# A nanobody against Halolactibacillus glutaredoxin

## The covered surface

The nanobody covered an exposed helix of Halolactibacillus glutaredoxin and reached onto the strands beside it. Along this helix, glutamine and glutamate side chains lay among less polar alanine, valine, threonine and isoleucine. All structures and outcomes described here were computed, not measured.

Target sequence: MMRRGSELVLYTRPLCGDCQQAKAYLNDLNIAYKQKNVEDHQQVEAELVTITGSKIVPAFVFYKKGLFGNSKVTKTFIGFHTNKKVIDARLSDLKNN

Starting nanobody sequence: QVQLVESGGGLVQAGGSLRLSCTASGRISDIDAMAWFRQAPGKEREFLATVRWGTGSTYYMDSVKGRFTISRDKGKNTVYLQMDSLKPEDTAVYYCTAIKLSRGFKFYWGQGTQVTVSS

Structure prediction before any mutation:
């Protein structure tokens, strides 16, 4: 479980091998996350592009809920394999605190 | 709340052009992006283009890239959609949206403006 107020959203597409591996990785670590499939609604793709500037998945979006219900994106990673080491480090930091 | 008012829709012949406008009012200081969607009869709502409000950076879906141009005027709190080389398949209700990331990725929607492209 990550620190209080910290949340993870994983953006995915169907038939995306890196996405499947990202989900397996998070599930194996018992990391709570919300999955958003960009093909479920066109709003999800608009959301992804607004946050990251690209349509590339999987995208890891970390955010923290702040005062008065506001949320803040704290970090994004585009691609799982290319970022696995830094994703590991961030999840370790959030779990240990 | 955010209020969005679209204008500029109408009837146009194929090959023609239209310019849509959408003005935002209300609680708009924290808008992260504005976007255009459309919905043809019997079809799902389709994302077309977005512009980041602070930077002006744009993104286009392949279906409209090269024919449509999104732009914004921060001073007027207005986003535009210039639509060129219109086809009958572009006939739809066009919706303006404002996007706030800080409120759980919330979308605010206008009422829509009809665009009809005759053959």
């Amino acid at each position: 479980m990550m620190r209080r107020g910290s949340e993870l959203v994983l953006y995915t597409r169907p038939l995306c091998g890196d996405c499947q591996q990202a989900k397996a990785y998070l599930n194996d670590l018992n990391i709570a996350y919300k999955q958003k499939n960009v093909e479920d609604h066109q709003q999800v793709e608009a959301e992804l592009v607004t946050i990251t500037g690209s349509k590339i998945v999987p995208a890891f979006v970390f955010y923290k809920k702040g005062l008065f219900g506001n949320s803040k994106v704290t970090k994004t990673f585009i691609g799982f394999h290319t970022n696995k080491k830094v994703i590991d480090a961030r999840l370790s930091d959030l779990k240990n605190n | 709340q955010v209020q969005l008012v679209e204008s500029g829709g109408g009837l146009v012949q194929a090959g023609g052009s239209l310019r849509l406008s959408c003005t935002a009012s209300g609680r708009i200081s924290d808008i992260d992006a504005m976007a255009w969607f459309r919905q043809a009869p019997g079809k799902e709502r389709e994302f077309l283009a977005t512009v980041r409000w602070g930077t002006g950076s744009t993104y286009y879906m392949d279906s409209v890239k090269g024919r449509f141009t999104i732009s914004r005027d921060k001073g007027k709190n207005t986003v535009y959609l210039q639509m060129d080389s219109l086809k009958p398949e572009d006939t739809a209700v066009y919706y303006c949206t404002a996007i706030k990331l800080s409120r759980g990725f919330k979308f605010y929607w206008g009422q829509g403006t009809q665009v009809t492209v005759s053959s």

Residues are numbered sequentially along each chain, not by an antibody scheme.

In the starting model, the binder's framework residues Phe37, Phe47, Met61 and Trp109 covered target Gln42, Gln43, Glu45 and Ala46. In CDR2, Arg52 hydrogen-bonded to the backbone of target Thr50, and Tyr59 lay against target Val49. In CDR3, Leu101, Phe105 and Phe107 rested on the helix, while Ser102 reached target Ser71. Each variant was made from the running best and compared with it.

## CDR3 between the helix and the strands

Upon F105D, the complex with the target was predicted to form less readily, and the mutation was dropped. Binder Phe105 had lain against target Glu47, Ile51 and Tyr63. Aspartate formed a salt bridge with target Lys36, but it gave up Ile51 and Tyr63 and put its negative charge next to that of Glu47. The repulsion probably outweighed the new ion pair.

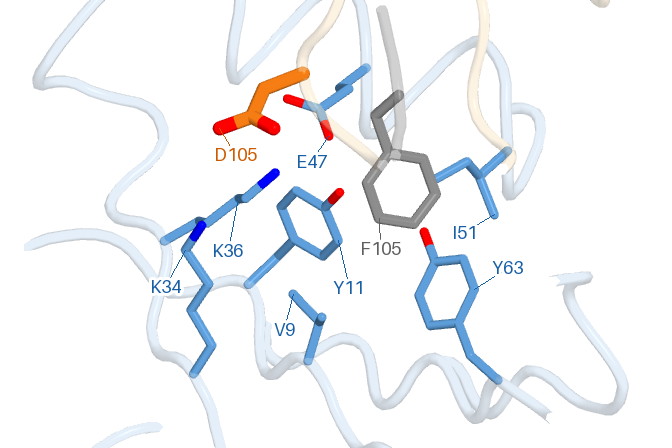
F105D near target Lys36, Glu47, Ile51 and Tyr63, with the old side chain in gray, the new one in orange and target residues in blue. Throughout, dashed lines are the polar contacts of just the one model drawn; the text counts only contacts that most of the models share.

Relative to the running best, R103P made the predicted interaction neither stronger nor weaker. Binder Arg103 had only grazed target Asn70. Proline settled against target Glu7, Tyr63 and Ser71, with a backbone hydrogen bond to Lys36. Other contacts shifted too: binder Thr50 gained a hydrogen bond to target Thr50, binder Leu101 left that same residue, and the backbone of binder Ser102 switched from target Ser71 to Tyr63. Gains and losses apparently cancelled, and the starting design remained the running best.

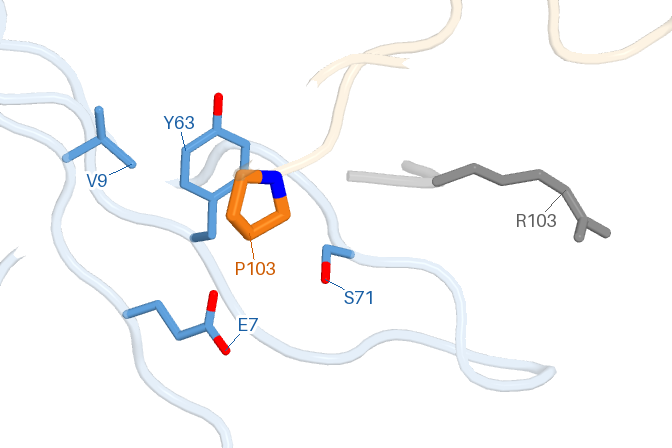
R103P near target Glu7, Tyr63 and Ser71, with the old binder laid onto the new pose.

The modelled interaction between the target and the L101R variant suffered, so leucine stayed. Binder Leu101 had covered target Thr50 and Ile51, whereas arginine lay against Val73 instead. Binder Arg52 also lost its packing against target Thr50, and binder Ser102 its backbone bond to target Ser71. A long, charged side chain seemed poorly suited to this largely nonpolar end of the helix.

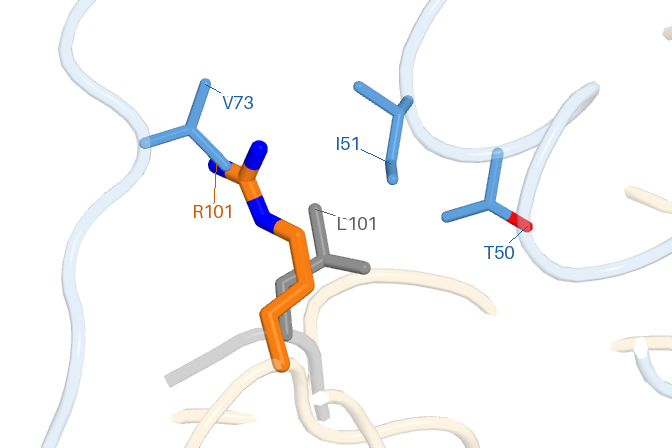
L101R with target Thr50, Ile51 and Val73.

Upon F105T, the complex was predicted to form more readily, and this variant became the running best. Threonine gave up the ring's contacts with target Ile51 and Tyr63 but stayed against Glu47 and hydrogen-bonded to it. Elsewhere, binder Thr50 gained a hydrogen bond to target Thr50, binder Tyr59 reached target Gly53, and the backbone of binder Ser102 exchanged target Ser71 for Tyr63. A hydroxyl can donate a hydrogen bond to the carboxylate that aspartate would repel, which may explain why these two small residues fared differently.

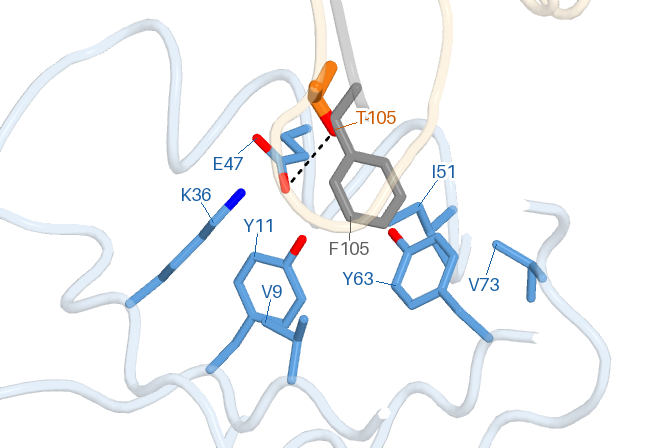
F105T with target Lys36, Glu47, Ile51 and Tyr63.

## CDR1

Relative to the running best, I31V left the predicted interaction about as strong, and it was not adopted. Neither isoleucine nor valine at this binder position made a lasting contact with the target, so shortening the side chain presumably changed little at the interface.

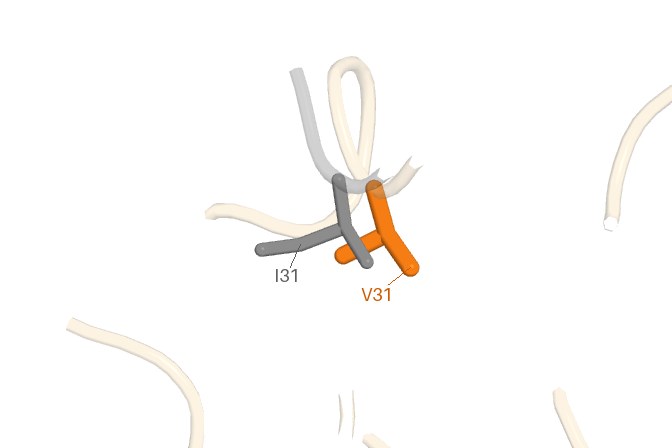
I31V, with no target residue close enough to be drawn.

## CDR3 over target Gln43 and Ala46

The computed interaction between the target and the F107Q variant suffered greatly, and the mutation was discarded. Binder Phe107 had rested on target Gln43 and Ala46. With glutamine, the nanobody could not be placed reliably, so no new contacts could be assigned. A flexible polar side chain probably could not replace the broad, flat surface that the ring laid on the helix.

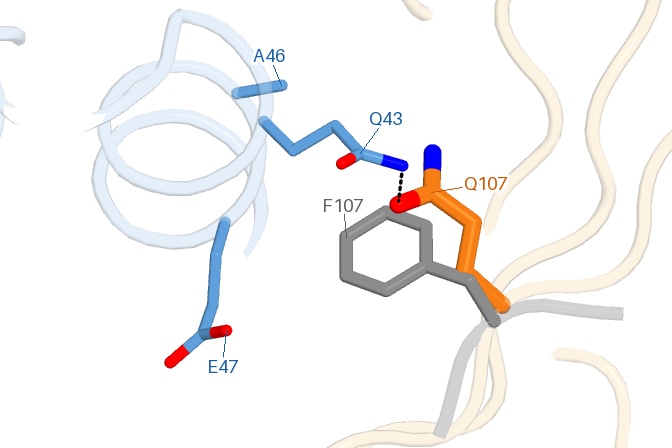
F107Q with target Gln43, Ala46 and Glu47.

Upon F107Y, the complex was expected to form less readily, and phenylalanine was retained. Tyrosine kept the contact with target Gln43 and added hydrogen bonds to that residue's backbone and to Glu47, but it no longer lay on Ala46. Satisfying the hydroxyl may have drawn the ring off the alanine. Hydrogen bonds at an interface replace bonds to water, so they need not repay lost packing.

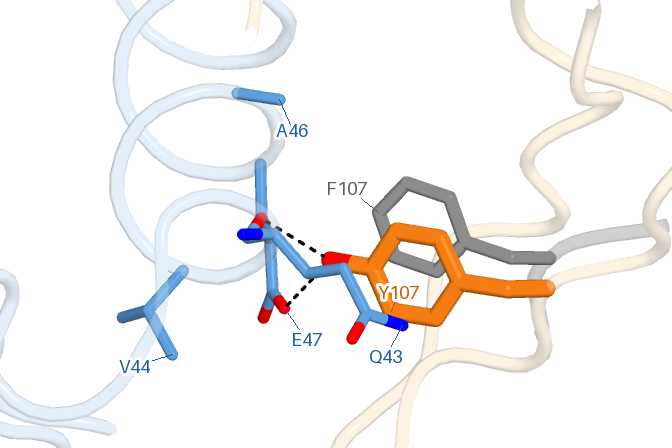
F107Y with target Gln43, Val44, Ala46 and Glu47.

## CDR3 residues 101 to 103

Relative to the running best, S102P made the predicted interaction weaker, and it was not kept. The backbone of binder Ser102 had hydrogen-bonded to target Tyr63, while proline only brushed Tyr63 and Ser71. Next door, binder Arg103 gained contact with Tyr63 but lost its backbone bond to target Lys36 and came near the positive charge of target Lys34. Proline lacks an amide hydrogen and restricts the backbone, and either property could have disturbed this stretch.

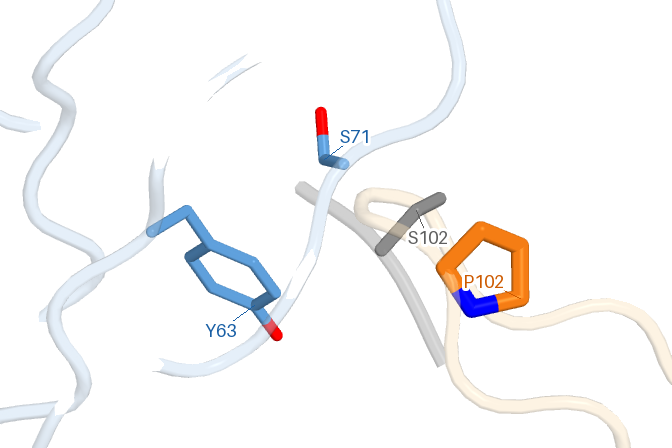
S102P with target Tyr63 and Ser71.

The modelled interaction between the target and the R103P variant, now built on F105T, benefited greatly, and F105T+R103P became the running best. In this background, binder Arg103 had formed a salt bridge with target Glu7 and a backbone hydrogen bond to Lys36. Proline gave up the salt bridge, kept the backbone bond and the packing against Glu7, and added contact with target Tyr63.

The same mutation had been neutral alongside Phe105, so its value depended on position 105. One plausible reading is that threonine had already let the loop settle against the strands, and proline then stiffened it in that shape.

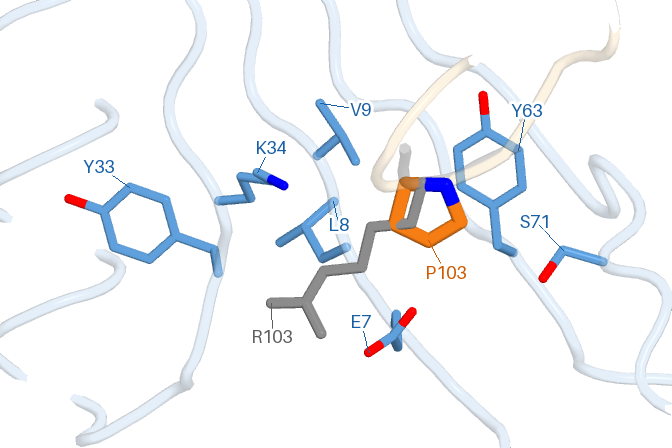
R103P with target Glu7, Val9, Lys34 and Tyr63.

Upon L101Q, the complex was predicted to form far less readily, and the running best stood. Binder Leu101 had lain against target Ile51, and the glutamine variant yielded no trustworthy arrangement of the two proteins. Glutamine is close to leucine in size but polar. Together with the arginine result, this suggested that the position needed a hydrophobic side chain.

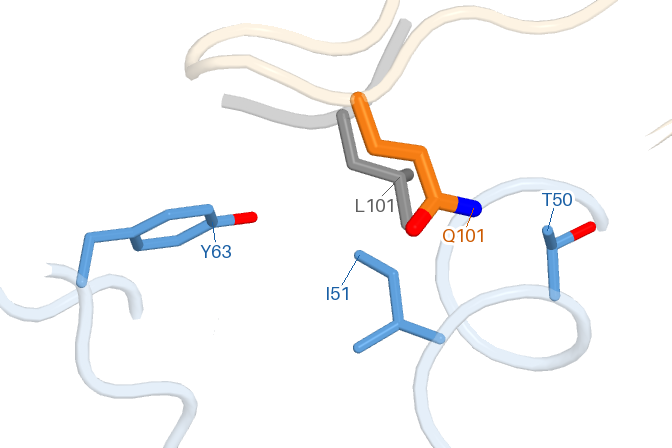
L101Q with target Thr50, Ile51 and Tyr63.

## CDR2 and the loop after the helix

Relative to the running best, Y59N made the computed interaction neither stronger nor weaker, so tyrosine stayed. Asparagine preserved the contacts of binder Tyr59 with target Val49 and Gly53 and added a hydrogen bond to the Gly53 backbone. Binder Phe47 also reached target Glu45, and binder Met61 reached target Lys55. The ring appeared replaceable here, though the additions brought no net gain.

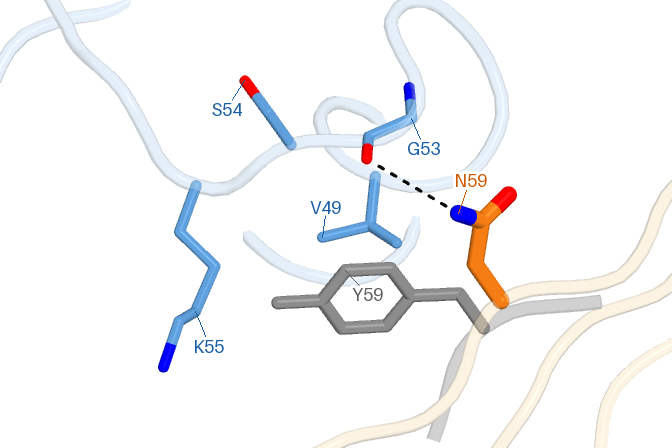
Y59N with target Val49, Gly53, Ser54 and Lys55.

## CDR3 along the target's strands

The predicted interaction between the target and the G104D variant benefited, and F105T+R103P+G104D became the running best. Binder Gly104 had scarcely reached target Lys34 and Lys36. Aspartate formed a salt bridge with Lys34, and the backbone of binder Pro103 gained a hydrogen bond to the same lysine. Aspartate at position 105 had also found a lysine, but next to target Glu47. At 104 it apparently gained the attraction without that repulsion.

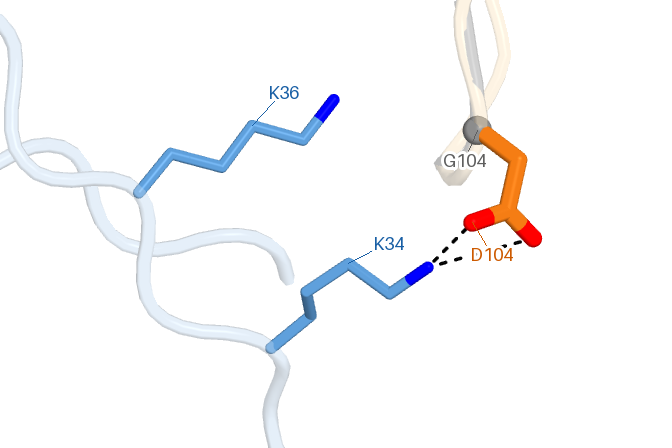
G104D with target Lys34 and Lys36.

Upon K100H, the complex was predicted to form about as readily, and the mutation was not carried forward. Binder Lys100 had only skimmed target Asn70 and Ser71, and histidine made no consistent contact. Binder Met61 lost touch with target Glu45 and binder Phe107 with target Glu47, while a salt bridge between binder Asp62 and target Lys55 disappeared. These contacts therefore seemed to contribute little.

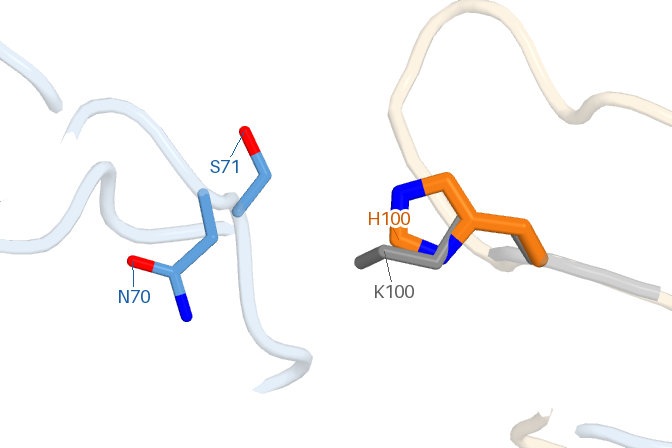
K100H with target Asn70 and Ser71.

## The helix face from Gln43 to Thr50

Relative to the running best, F107W left the modelled interaction about as strong, and it was not adopted. Tryptophan covered target Gln43 and Ala46 as phenylalanine had, but not Glu47. Binder Phe37 lost its contact with Ala46, and the contacts of binder Met61 and Asp62 again dropped away. Of the replacements at 107, only tryptophan was seen to keep a ring on Ala46, which may be why it was tolerated.

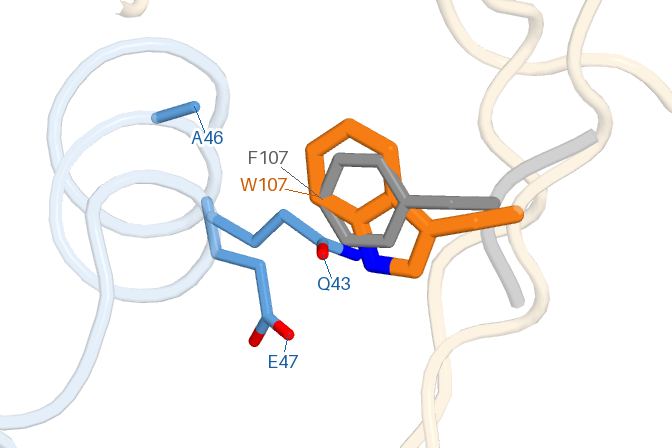
F107W with target Gln43, Ala46 and Glu47.

The predicted interaction between the target and the T50L variant was essentially unaffected, so threonine stayed. Binder Thr50, in CDR2, had touched and hydrogen-bonded to target Thr50, whereas leucine lay on target Ala46. Binder Ala33 and Leu101 moved against target Thr50 as binder Arg52 lost its packing there. Binder Tyr59 traded target Gly53 for a hydrogen bond to Glu45, and binder Phe47 left target Val49. The result looked like an even exchange of contacts.

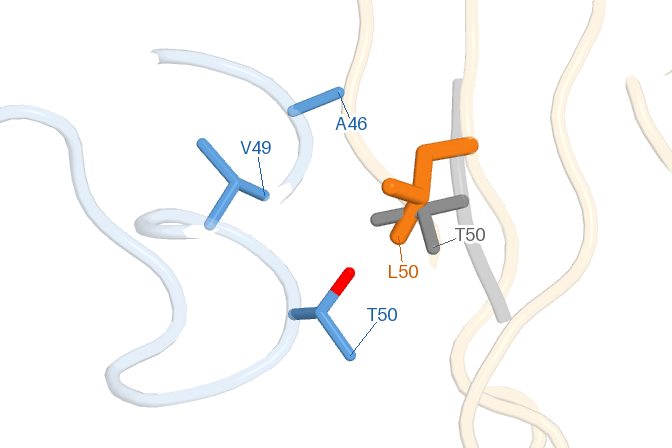
Binder T50L with target Ala46, Val49 and Thr50.

Upon T105R, the complex was predicted to form far less readily, and the mutation was rejected. Arginine still touched target Glu47 but lost threonine's hydrogen bond to it. It formed a salt bridge with target Glu7 and a hydrogen bond to Tyr63, while bringing its charge close to Lys34 and Lys36. At target Thr50, binder Thr50 lost its contacts and binder Arg52 its packing, although binder Ala33 and Leu101 moved in. Repulsion from the lysines and the added bulk probably outweighed the new bonds.

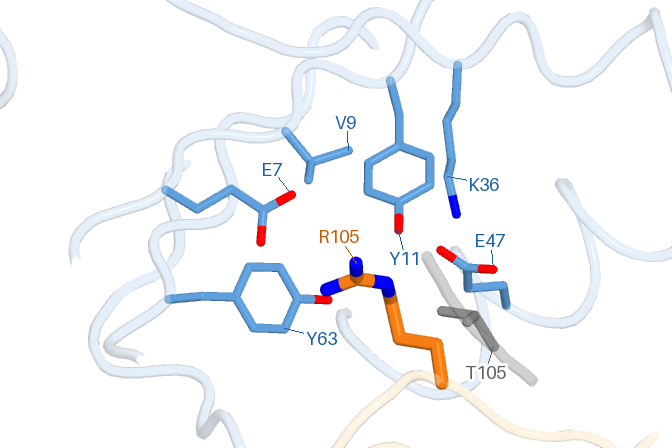
T105R with target Glu7, Lys36, Glu47 and Tyr63.

## CDR1 near target Asn70

Relative to the running best, D30K made the predicted interaction neither stronger nor weaker, and it was left out. Both aspartate and lysine at this binder position made only glancing contact with target Asn70. The site was probably too peripheral for even a charge reversal to matter.

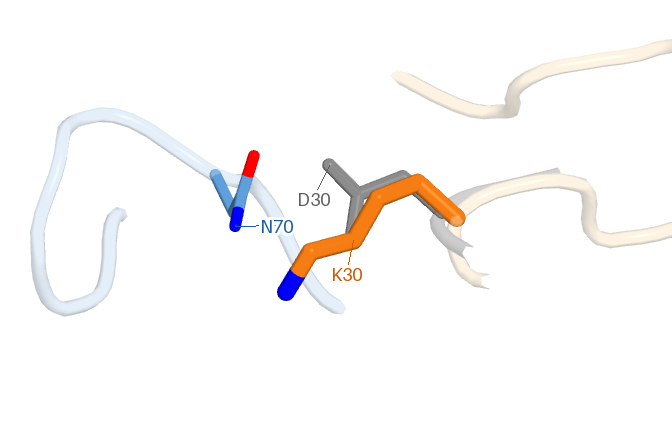
D30K with target Asn70.

## The whole interface

The best design overall was F105T+R103P+G104D. It was predicted to bind far better than the starting nanobody, and its interface was modelled with confidence.

Final nanobody sequence: QVQLVESGGGLVQAGGSLRLSCTASGRISDIDAMAWFRQAPGKEREFLATVRWGTGSTYYMDSVKGRFTISRDKGKNTVYLQMDSLKPEDTAVYYCTAIKLSPDTKFYWGQGTQVTVSS

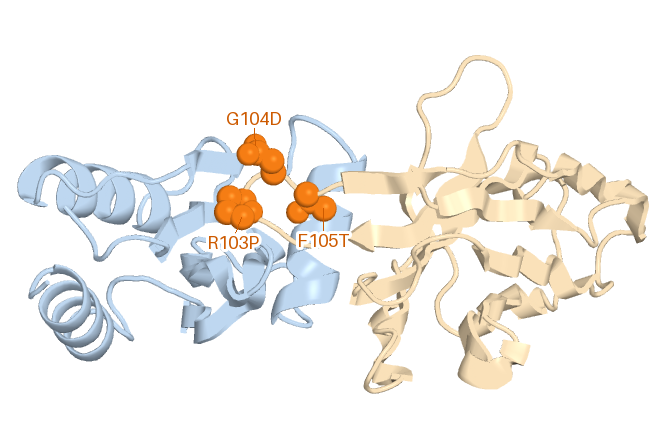
The final complex, with the target in pale blue, the binder in pale orange and the side chains changed by F105T+R103P+G104D as orange spheres.

On the helix, the predictions favored hydrophobic cover: leucine at binder position 101 against target Ile51, and phenylalanine or tryptophan at 107 over target Gln43 and Ala46. Binder Phe37, Phe47, Arg52 and Trp109 also lined the helix but were never mutated. Binder positions 30, 31, 50, 59 and 100 each tolerated the one replacement tried.

Toward the strands, the predictions favored a small, neutral hydrogen-bond donor at binder position 105 facing target Glu47, proline at 103 once that threonine was present, and an acidic side chain at 104 for target Lys34. They disfavored proline at 102, polar or charged side chains at 101, and glutamine or tyrosine at 107. They also disfavored either charge at 105, where the target's acidic and basic residues lay so close together that each salt bridge came with a like charge nearby.